# Nanobody design review: acyl-CoA thioesterase

Target, acyl-CoA thioesterase from Pseudomonadota: MPADTNAYGDIFGGWLVSLMDAAAGLIAARRAKGRAVTVAMDGMQFLHPVKVGDEVSVYGEITRVGRTSMTIQVEAWRRLRESEDTCKVTEAVFTFVAIDENGRPRPVGG

Starting nanobody, numbered sequentially along its chain: QVQLQESGGGLVQAGGSLRLSCAASGSSISNAPVGWYRQAPGKQREFVAISLPGASIYAGSVKGRFTISRDNAKNTVYLQMNSLEPEDTAVYYCNVNRDGQEYWGQGTQVTVSA

Predicted starting complex, target first:
């Protein structure tokens, strides 16, 4: 169980944000064929709580590729443990920048 | 050390389903991130899905069609692929990150005909 639960068994938003960032980071790194770092998270809204035992699914898709940057739409959804009901619990737009071995921005194409 | 074996690929018509399996041996993968990636001819390898304890991560392109799951007793991860499209045609690879090391399977071919 995540260490980020509150007294009522709800998962803290920080854990969920870390999961969404990880998903966006995987997408960005593959597109950039190398290192990419988060530079912005926009429009983050926590729409519904997530409880211990809920199934969490995170979806990510690149919506724009600039010279060094990538914009990725990320959604998190839950399914209640005892039903097939699902709902979106969080969404946000992440911006990643491709970086070189010295940590400086580089073109996404590689 | 972890060894990964993918299976379940094949030829299927558009709209059909396949279930891929990734069986691990050598060490338990029950708490490790395990994922599926795919590579179509002439394209870069792309992220498909990752299973974590308590969560799953998906590429937007497979939302609602693919489901990743685990069977810890069998040390195996599955990818259920429904509503397959010709654009899903690729070699699918299983990947595990364990103790700072990346392990890959040899891949299994999925071909979706129109």
């Amino acid at each position: 169980m995540p260490a980020d639960t509150n007294a009522y068994g709800d998962i803290f938003g920080g854990w969920l944000v870390s999961l969404m960032d990880a998903a966006a980071g995987l997408i960005a790194a593959r597109r950039a064929k190398g290192r990419a770092v988060t530079v912005a998270m926009d429009g983050m809204q926590f729409l519904h709580p997530v409880k211990v035992g809920d199934e969490v699914s995170v979806y990510g898709e690149i919506t724009r590729v600039g010279r060094t940057s990538m914009t990725i739409q990320v959604e998190a959804w839950r399914r209640l443990r005892e039903s097939e009901d699902t709902c979106k619990v969080t969404e946000a737009v992440f911006t990643f920048v491709a970086i070189d071995e010295n940590g400086r921005p580089r073109p996404v194409g590689g | 050390q972890v060894q990964l074996q993918e299976s379940g690929g094949g030829l299927v018509q558009a709209g059909g389903s396949l279930r891929l399996s990734c069986a691990a041996s050598g060490s338990s993968i029950s708490n490790a991130p395990v994922g599926w990636y795919r590579q179509a001819p002439g394209k870069q390898r792309e992220f498909v899905a990752i299973s974590l304890p308590g969560a799953s991560i998906y590429a937007g392109s497979v939302k609602g069609r693919f489901t990743i799951s685990r069977d810890n007793a069998k040390n195996t991860v599955y990818l259920q692929m429904n509503s397959l499209e010709p654009e899903d045609t690729a070699v699918y690879y299983c990947n595990v990150n364990r103790d700072g090391q990346e392990y890959w399977g040899q891949g299994t071919q999925v071909t979706v005909s129109a």

All structures and binding effects described here came from computation, and none was measured.

## CDR2 against the target's helix and strand

The first design carried I57G in the binder's CDR2, where Ile57 had rested against target Leu19, Ala23 and Val58. It scored far below the starting nanobody, which remained the template, the best design so far and the base for further edits. The variant could not be placed on the target with confidence. Glycine probably both removed a hydrophobic anchor and loosened the backbone.

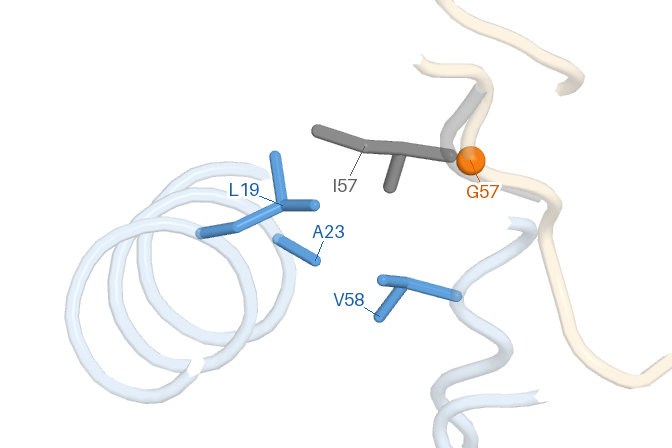
I57G laid onto the earlier pose near target Leu19, Ala23 and Val58, with the old side chain gray, the new residue orange and the target's residues blue. Dashes in these pictures mark polar contacts in a single prediction; the text follows the consensus of the predictions, so the two can differ.

P53R replaced a CDR2 proline that had no consistent contact with the target. Computed binding went up, and this design became the template. Arg53 formed a hydrogen bond to target Ser18 and lay against Leu19, while binder Leu52 gained contacts with target Leu19 and Ala22. A long side chain with a polar tip apparently extended the interface along the helix.

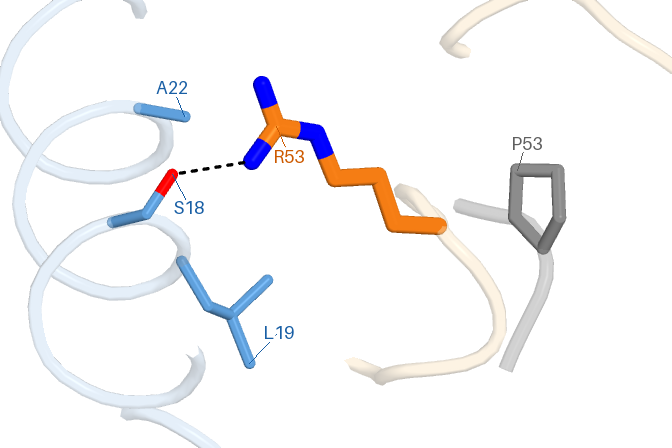
P53R beside target Ser18, Leu19 and Ala22, with the old binder laid onto the new pose.

I57L moved the branch point of a side chain that now touched target Ala23 and Val58. The edit was disfavored by the calculation and was dropped. Leu57 kept both contacts and also reached target Ile27 and Tyr59, so lost packing did not explain the result. Leucine may have fitted awkwardly in these particular surroundings.

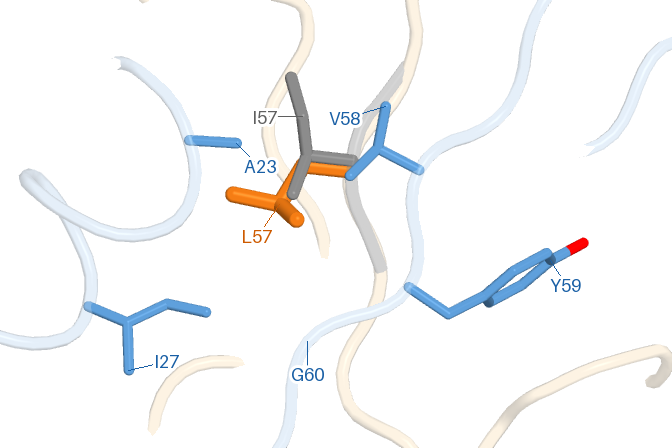
I57L among target Ala23, Ile27, Val58, Tyr59 and Gly60.

The next design combined A55P and Y58L in CDR2. Binder Ala55 had touched target Leu19 and Val56, while Tyr58 had leaned on target Tyr59 and formed backbone hydrogen bonds with Val58 and Gly60. The pair was expected to reduce affinity and was not kept. Both new residues preserved those contacts, and Pro55 added target Trp15, but binder Leu52 lost its packing and Arg53 its bond to target Ser18. The loop may have shifted, though neither edit could be blamed alone.

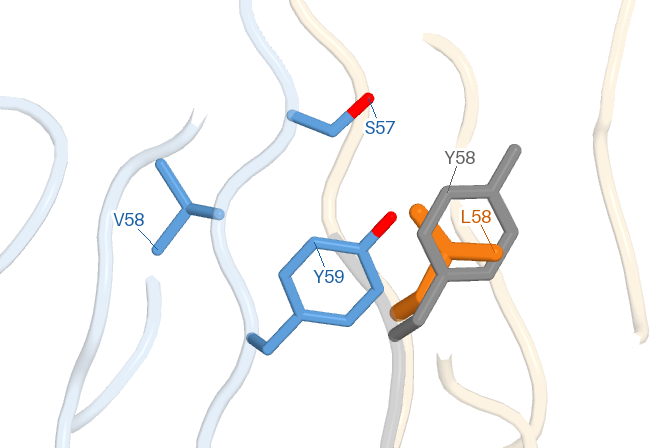
Y58L beside target Ser57, Val58 and Tyr59.

## The Leu26 patch on the target, and the binder's CDR3

I50N put a polar amide at the start of CDR2, where isoleucine had met target Leu26. The calculation strongly favored it, and Asn50 joined Arg53 in the template. Asn50 still touched Leu26; elsewhere, framework Gln44 gained contact with target Lys33 and binder Leu52 lost target Ala22. These small changes did not explain so large a gain, although a less bulky residue may have let the binder settle more comfortably.

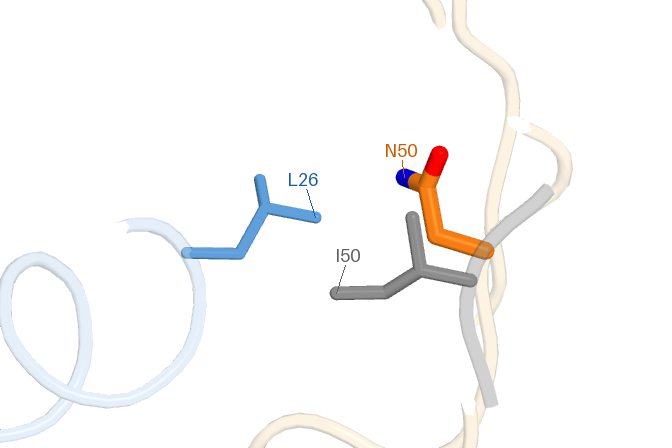
I50N next to target Leu26.

R98E reversed the charge of a CDR3 residue with no stable partner on the target. Computed binding was essentially unchanged, and the template kept Arg98. Glu98 found no partner either, suggesting that charge mattered little this far from the contact surface.

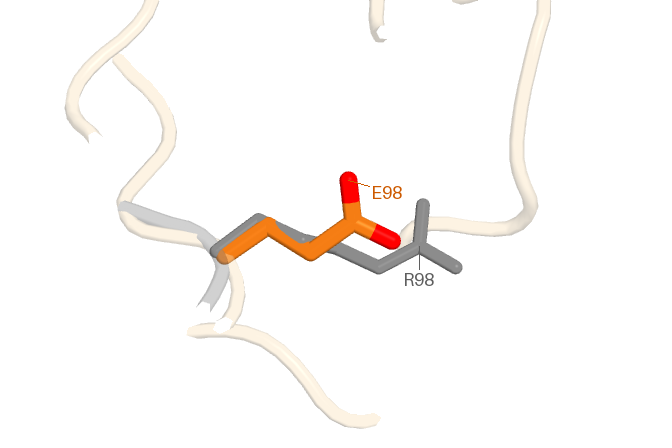
R98E, with no target residue near enough to be drawn.

## The CDR2 loop and the paired strands

R53P and S56T were tried together. Arg53 had hydrogen-bonded to target Ser18, and the backbone of CDR2 Ser56 had paired with target Val56 and Val58. The combination was predicted to be severely damaging and was discarded. Pro53 made no lasting contact, and binder Ala55 lost target Val56, whereas Thr56 kept the pairing and added a hydrogen bond to target Ser57. Given the earlier gain from P53R, losing arginine was the likelier cause, but threonine was never tested alone.

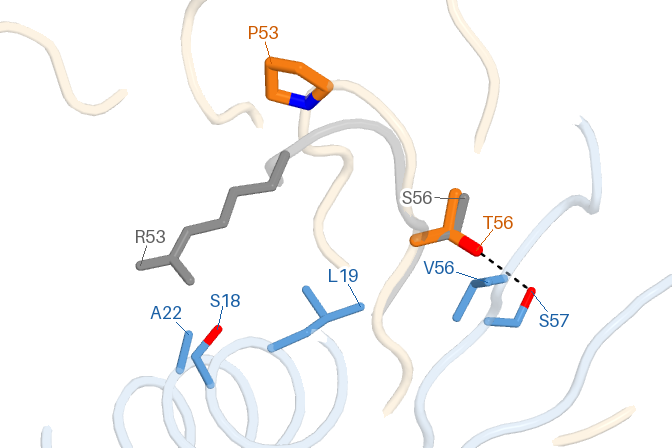
S56T and R53P with target Ser18, Leu19, Ala22, Val56 and Ser57.

I57P introduced a ring where the template's isoleucine touched target Ala23. Computed binding went down sharply, so Ile57 stayed. No reliable bound arrangement emerged. Proline restricts the backbone and lacks an amide hydrogen, so it probably distorted the stretch between binder residues 56 and 58, both of which paired with the target's strand.

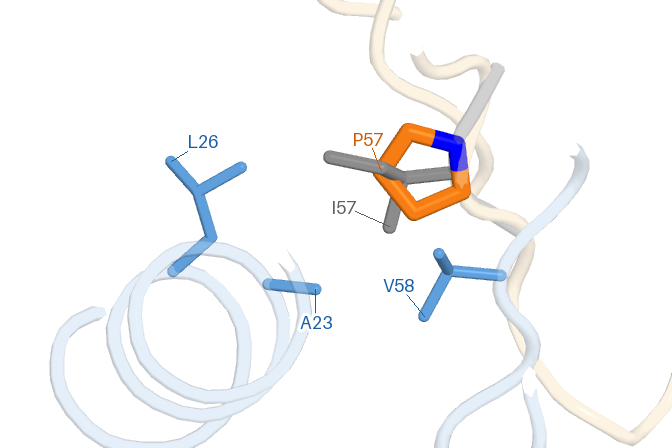
I57P laid onto the earlier pose, near target Ala23, Leu26 and Val58.

Another design changed both of those flanking residues with S56W and Y58M. Ser56 had made backbone bonds to target Val56 and Val58, and Tyr58 to target Val58 and Gly60 while also contacting Tyr59. The edits were predicted to be tolerated, with no clear gain, and the template stood. Met58 preserved the tyrosine's contacts, but Trp56 bonded only to Val58. Binder Tyr37 gained a hydrogen bond to target Arg30, Leu52 regained target Ala22, and Gln44 traded target Lys33 for Gly110. Gains and losses may have cancelled.

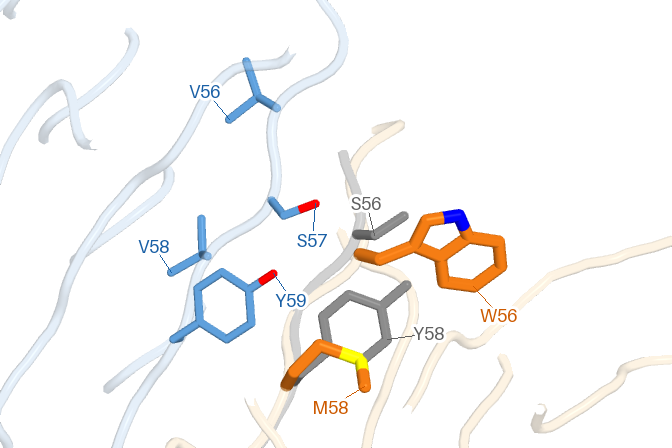
Y58M and S56W along target Val56, Ser57, Val58 and Tyr59.

I57F set an aromatic side chain in place of the isoleucine facing target Ala23. This design was heavily disfavored by the calculation and was set aside. Its position on the target was uncertain, so no new contacts could be assigned. The space between helix and strand was probably too tight for a rigid phenyl ring.

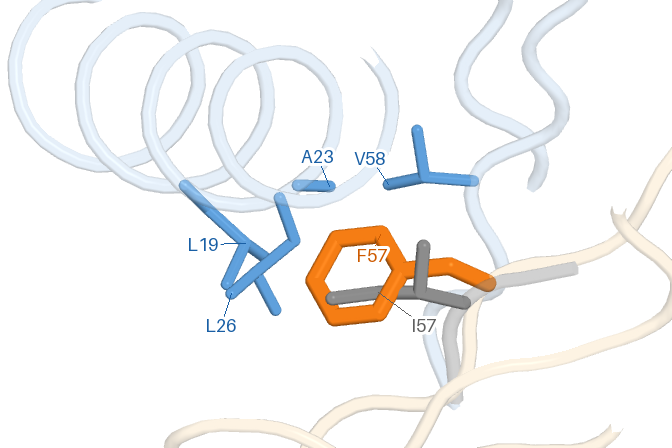
I57F with target Leu19, Ala23, Leu26 and Val58.

S56M lengthened a residue that had held target Val56 and Val58 through its backbone. The design scored about level with the template and was not adopted. Met56 retained both backbone links and added contact with target Glu55. This position seemed to contribute mainly through its main chain, leaving some freedom in the side chain.

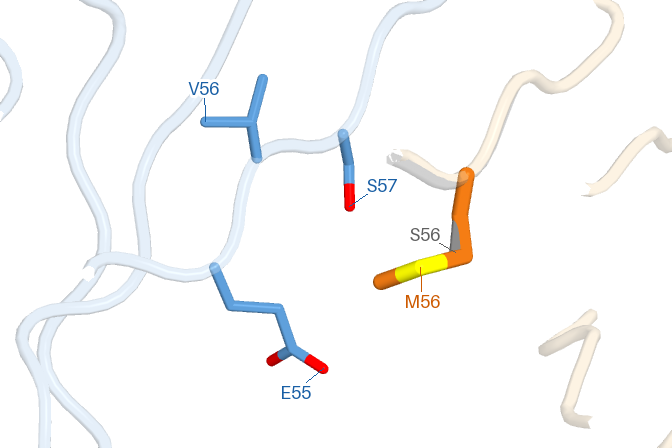
S56M beside target Glu55, Val56 and Ser57.

With Y58N, a small amide replaced the binder tyrosine that lay against target Tyr59 and paired with Val58 and Gly60. The edit was expected to reduce affinity greatly, and Tyr58 was retained. Asn58 kept the same partners, and binder Ser56 gained contact with target Ser57, so the contacts alone offered no explanation. A short polar group plausibly covered Tyr59 less well than tyrosine or the long, nonpolar methionine.

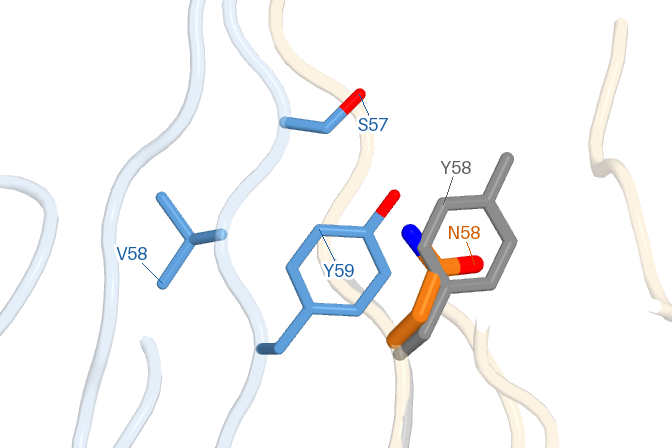
Y58N facing target Ser57, Val58 and Tyr59.

## The helix face from target Ser18 to Ile27

I57V trimmed one carbon from the side chain that contacted target Ala23. Computed binding held about steady, leaving the template as it was. Val57 still touched Ala23, and binder Leu52 picked up target Ala22. Valine is branched, hydrophobic and well suited to strands, which probably let it do the isoleucine's job.

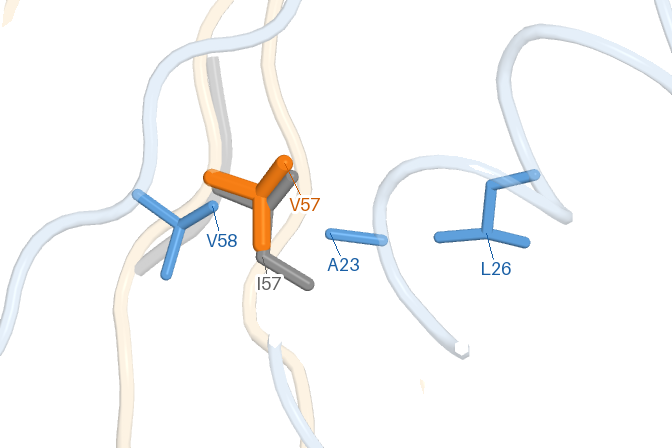
I57V near target Ala23, Leu26 and Val58.

A55S added a hydroxyl to the CDR2 alanine nestled against target Leu19 and Val56. It scored below the template and was not carried forward. Ser55 kept Leu19 but lost Val56, and framework Gln44 parted from target Lys33. A hydroxyl is costly to strip of water, and these nonpolar side chains likely offered nothing in return.

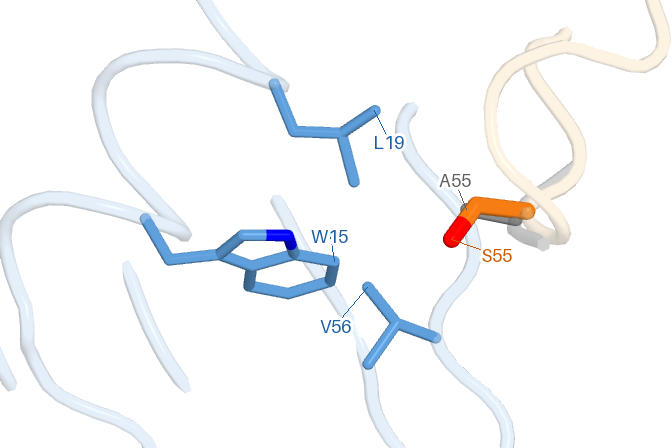
A55S with target Trp15, Leu19 and Val56.

R53I placed a branched hydrophobic residue where arginine had hydrogen-bonded to target Ser18. The change was predicted to be highly damaging, and Arg53 remained. Like proline, Ile53 made no persistent contact, which suggested that this position needed reach and a hydrogen-bonding tip.

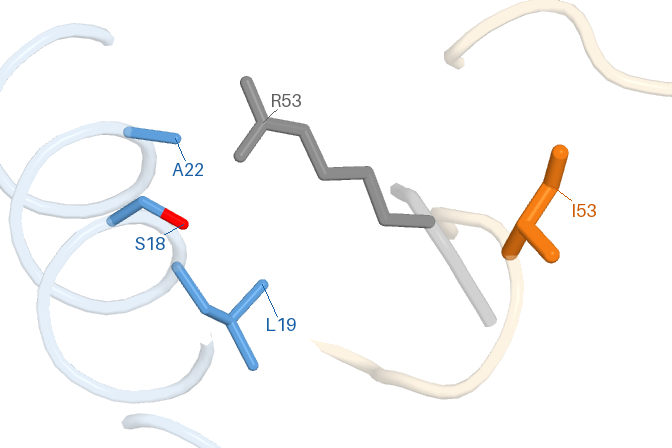
R53I near target Ser18, Leu19 and Ala22.

I57L was then paired with A59N at the end of CDR2. Ile57 had contacted target Ala23, while Ala59 had only grazed target Gly60. Together the edits were expected to enhance affinity, and both entered the template. Leu57 met target Leu19, Ala22, Ala23 and Val58, Asn59 lightly brushed target Ile27 and Gly60, and framework Phe47 gained target Leu26. Leucine thus sat differently than in the earlier, disfavored I57L design, where it had reached toward Ile27 and Tyr59. Asn59, the Asn50 acquired in between, or both may have allowed this fit, and the gain could not be assigned to either new edit alone.

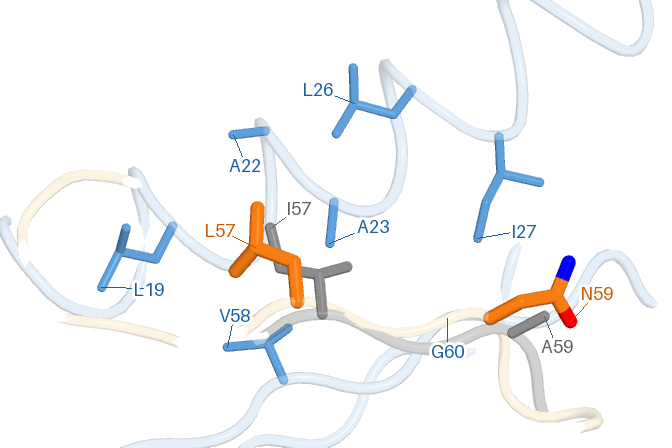
I57L and A59N among target Leu19, Ala22, Ala23, Leu26, Ile27, Val58 and Gly60.

## The whole interface

The best design overall carried I50N, P53R, I57L and A59N. It scored far above the starting nanobody, and its interface was predicted with confidence.

Final sequence: QVQLQESGGGLVQAGGSLRLSCAASGSSISNAPVGWYRQAPGKQREFVANSLRGASLYNGSVKGRFTISRDNAKNTVYLQMNSLEPEDTAVYYCNVNRDGQEYWGQGTQVTVSA

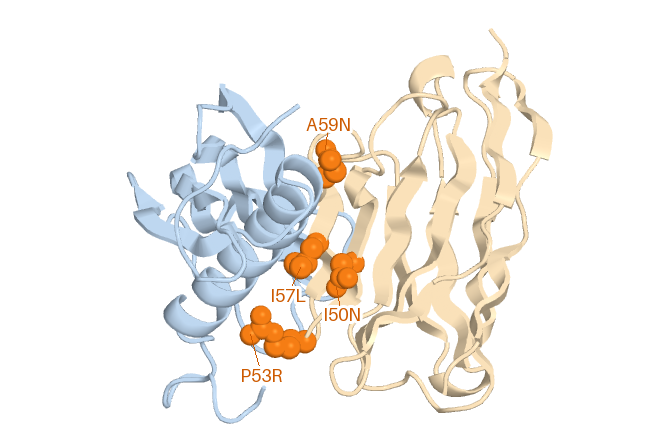
The final complex, with the target pale blue, the binder pale orange and the side chains that differ from the start shown as orange spheres.

The predictions favored a binder built around CDR2, with the backbones of Ser56, Tyr58 and framework Gly60 paired to the target strand at Val56, Val58 and Gly60. Around this core, binder Phe47 covered target Leu26 and Ile27, and Gln44 met target Lys33. Binder Lys63 lay against target Tyr59 and Trp77 and formed a salt bridge with Glu75. Target Arg30 was held by binder Tyr37 and Trp104 and by a salt bridge from CDR3 Glu102. These surrounding residues were never edited, so their importance remained untested.

Among the side chains tried, the calculation preferred asparagine to isoleucine at binder position 50, a long hydrogen-bonding arginine at 53 and a small nonpolar alanine at 55. At 57 it favored a medium aliphatic residue: isoleucine, valine or, best of all, leucine accompanied by Asn50 and Asn59. Position 58 appeared to need a sizeable hydrophobic surface, supplied by tyrosine or perhaps methionine, while 56 and 98 accepted some change without benefit. The predictions argued against glycine, proline or phenylalanine at 57, proline or isoleucine at 53, serine at 55, asparagine at 58, and the combination of Pro55 with Leu58.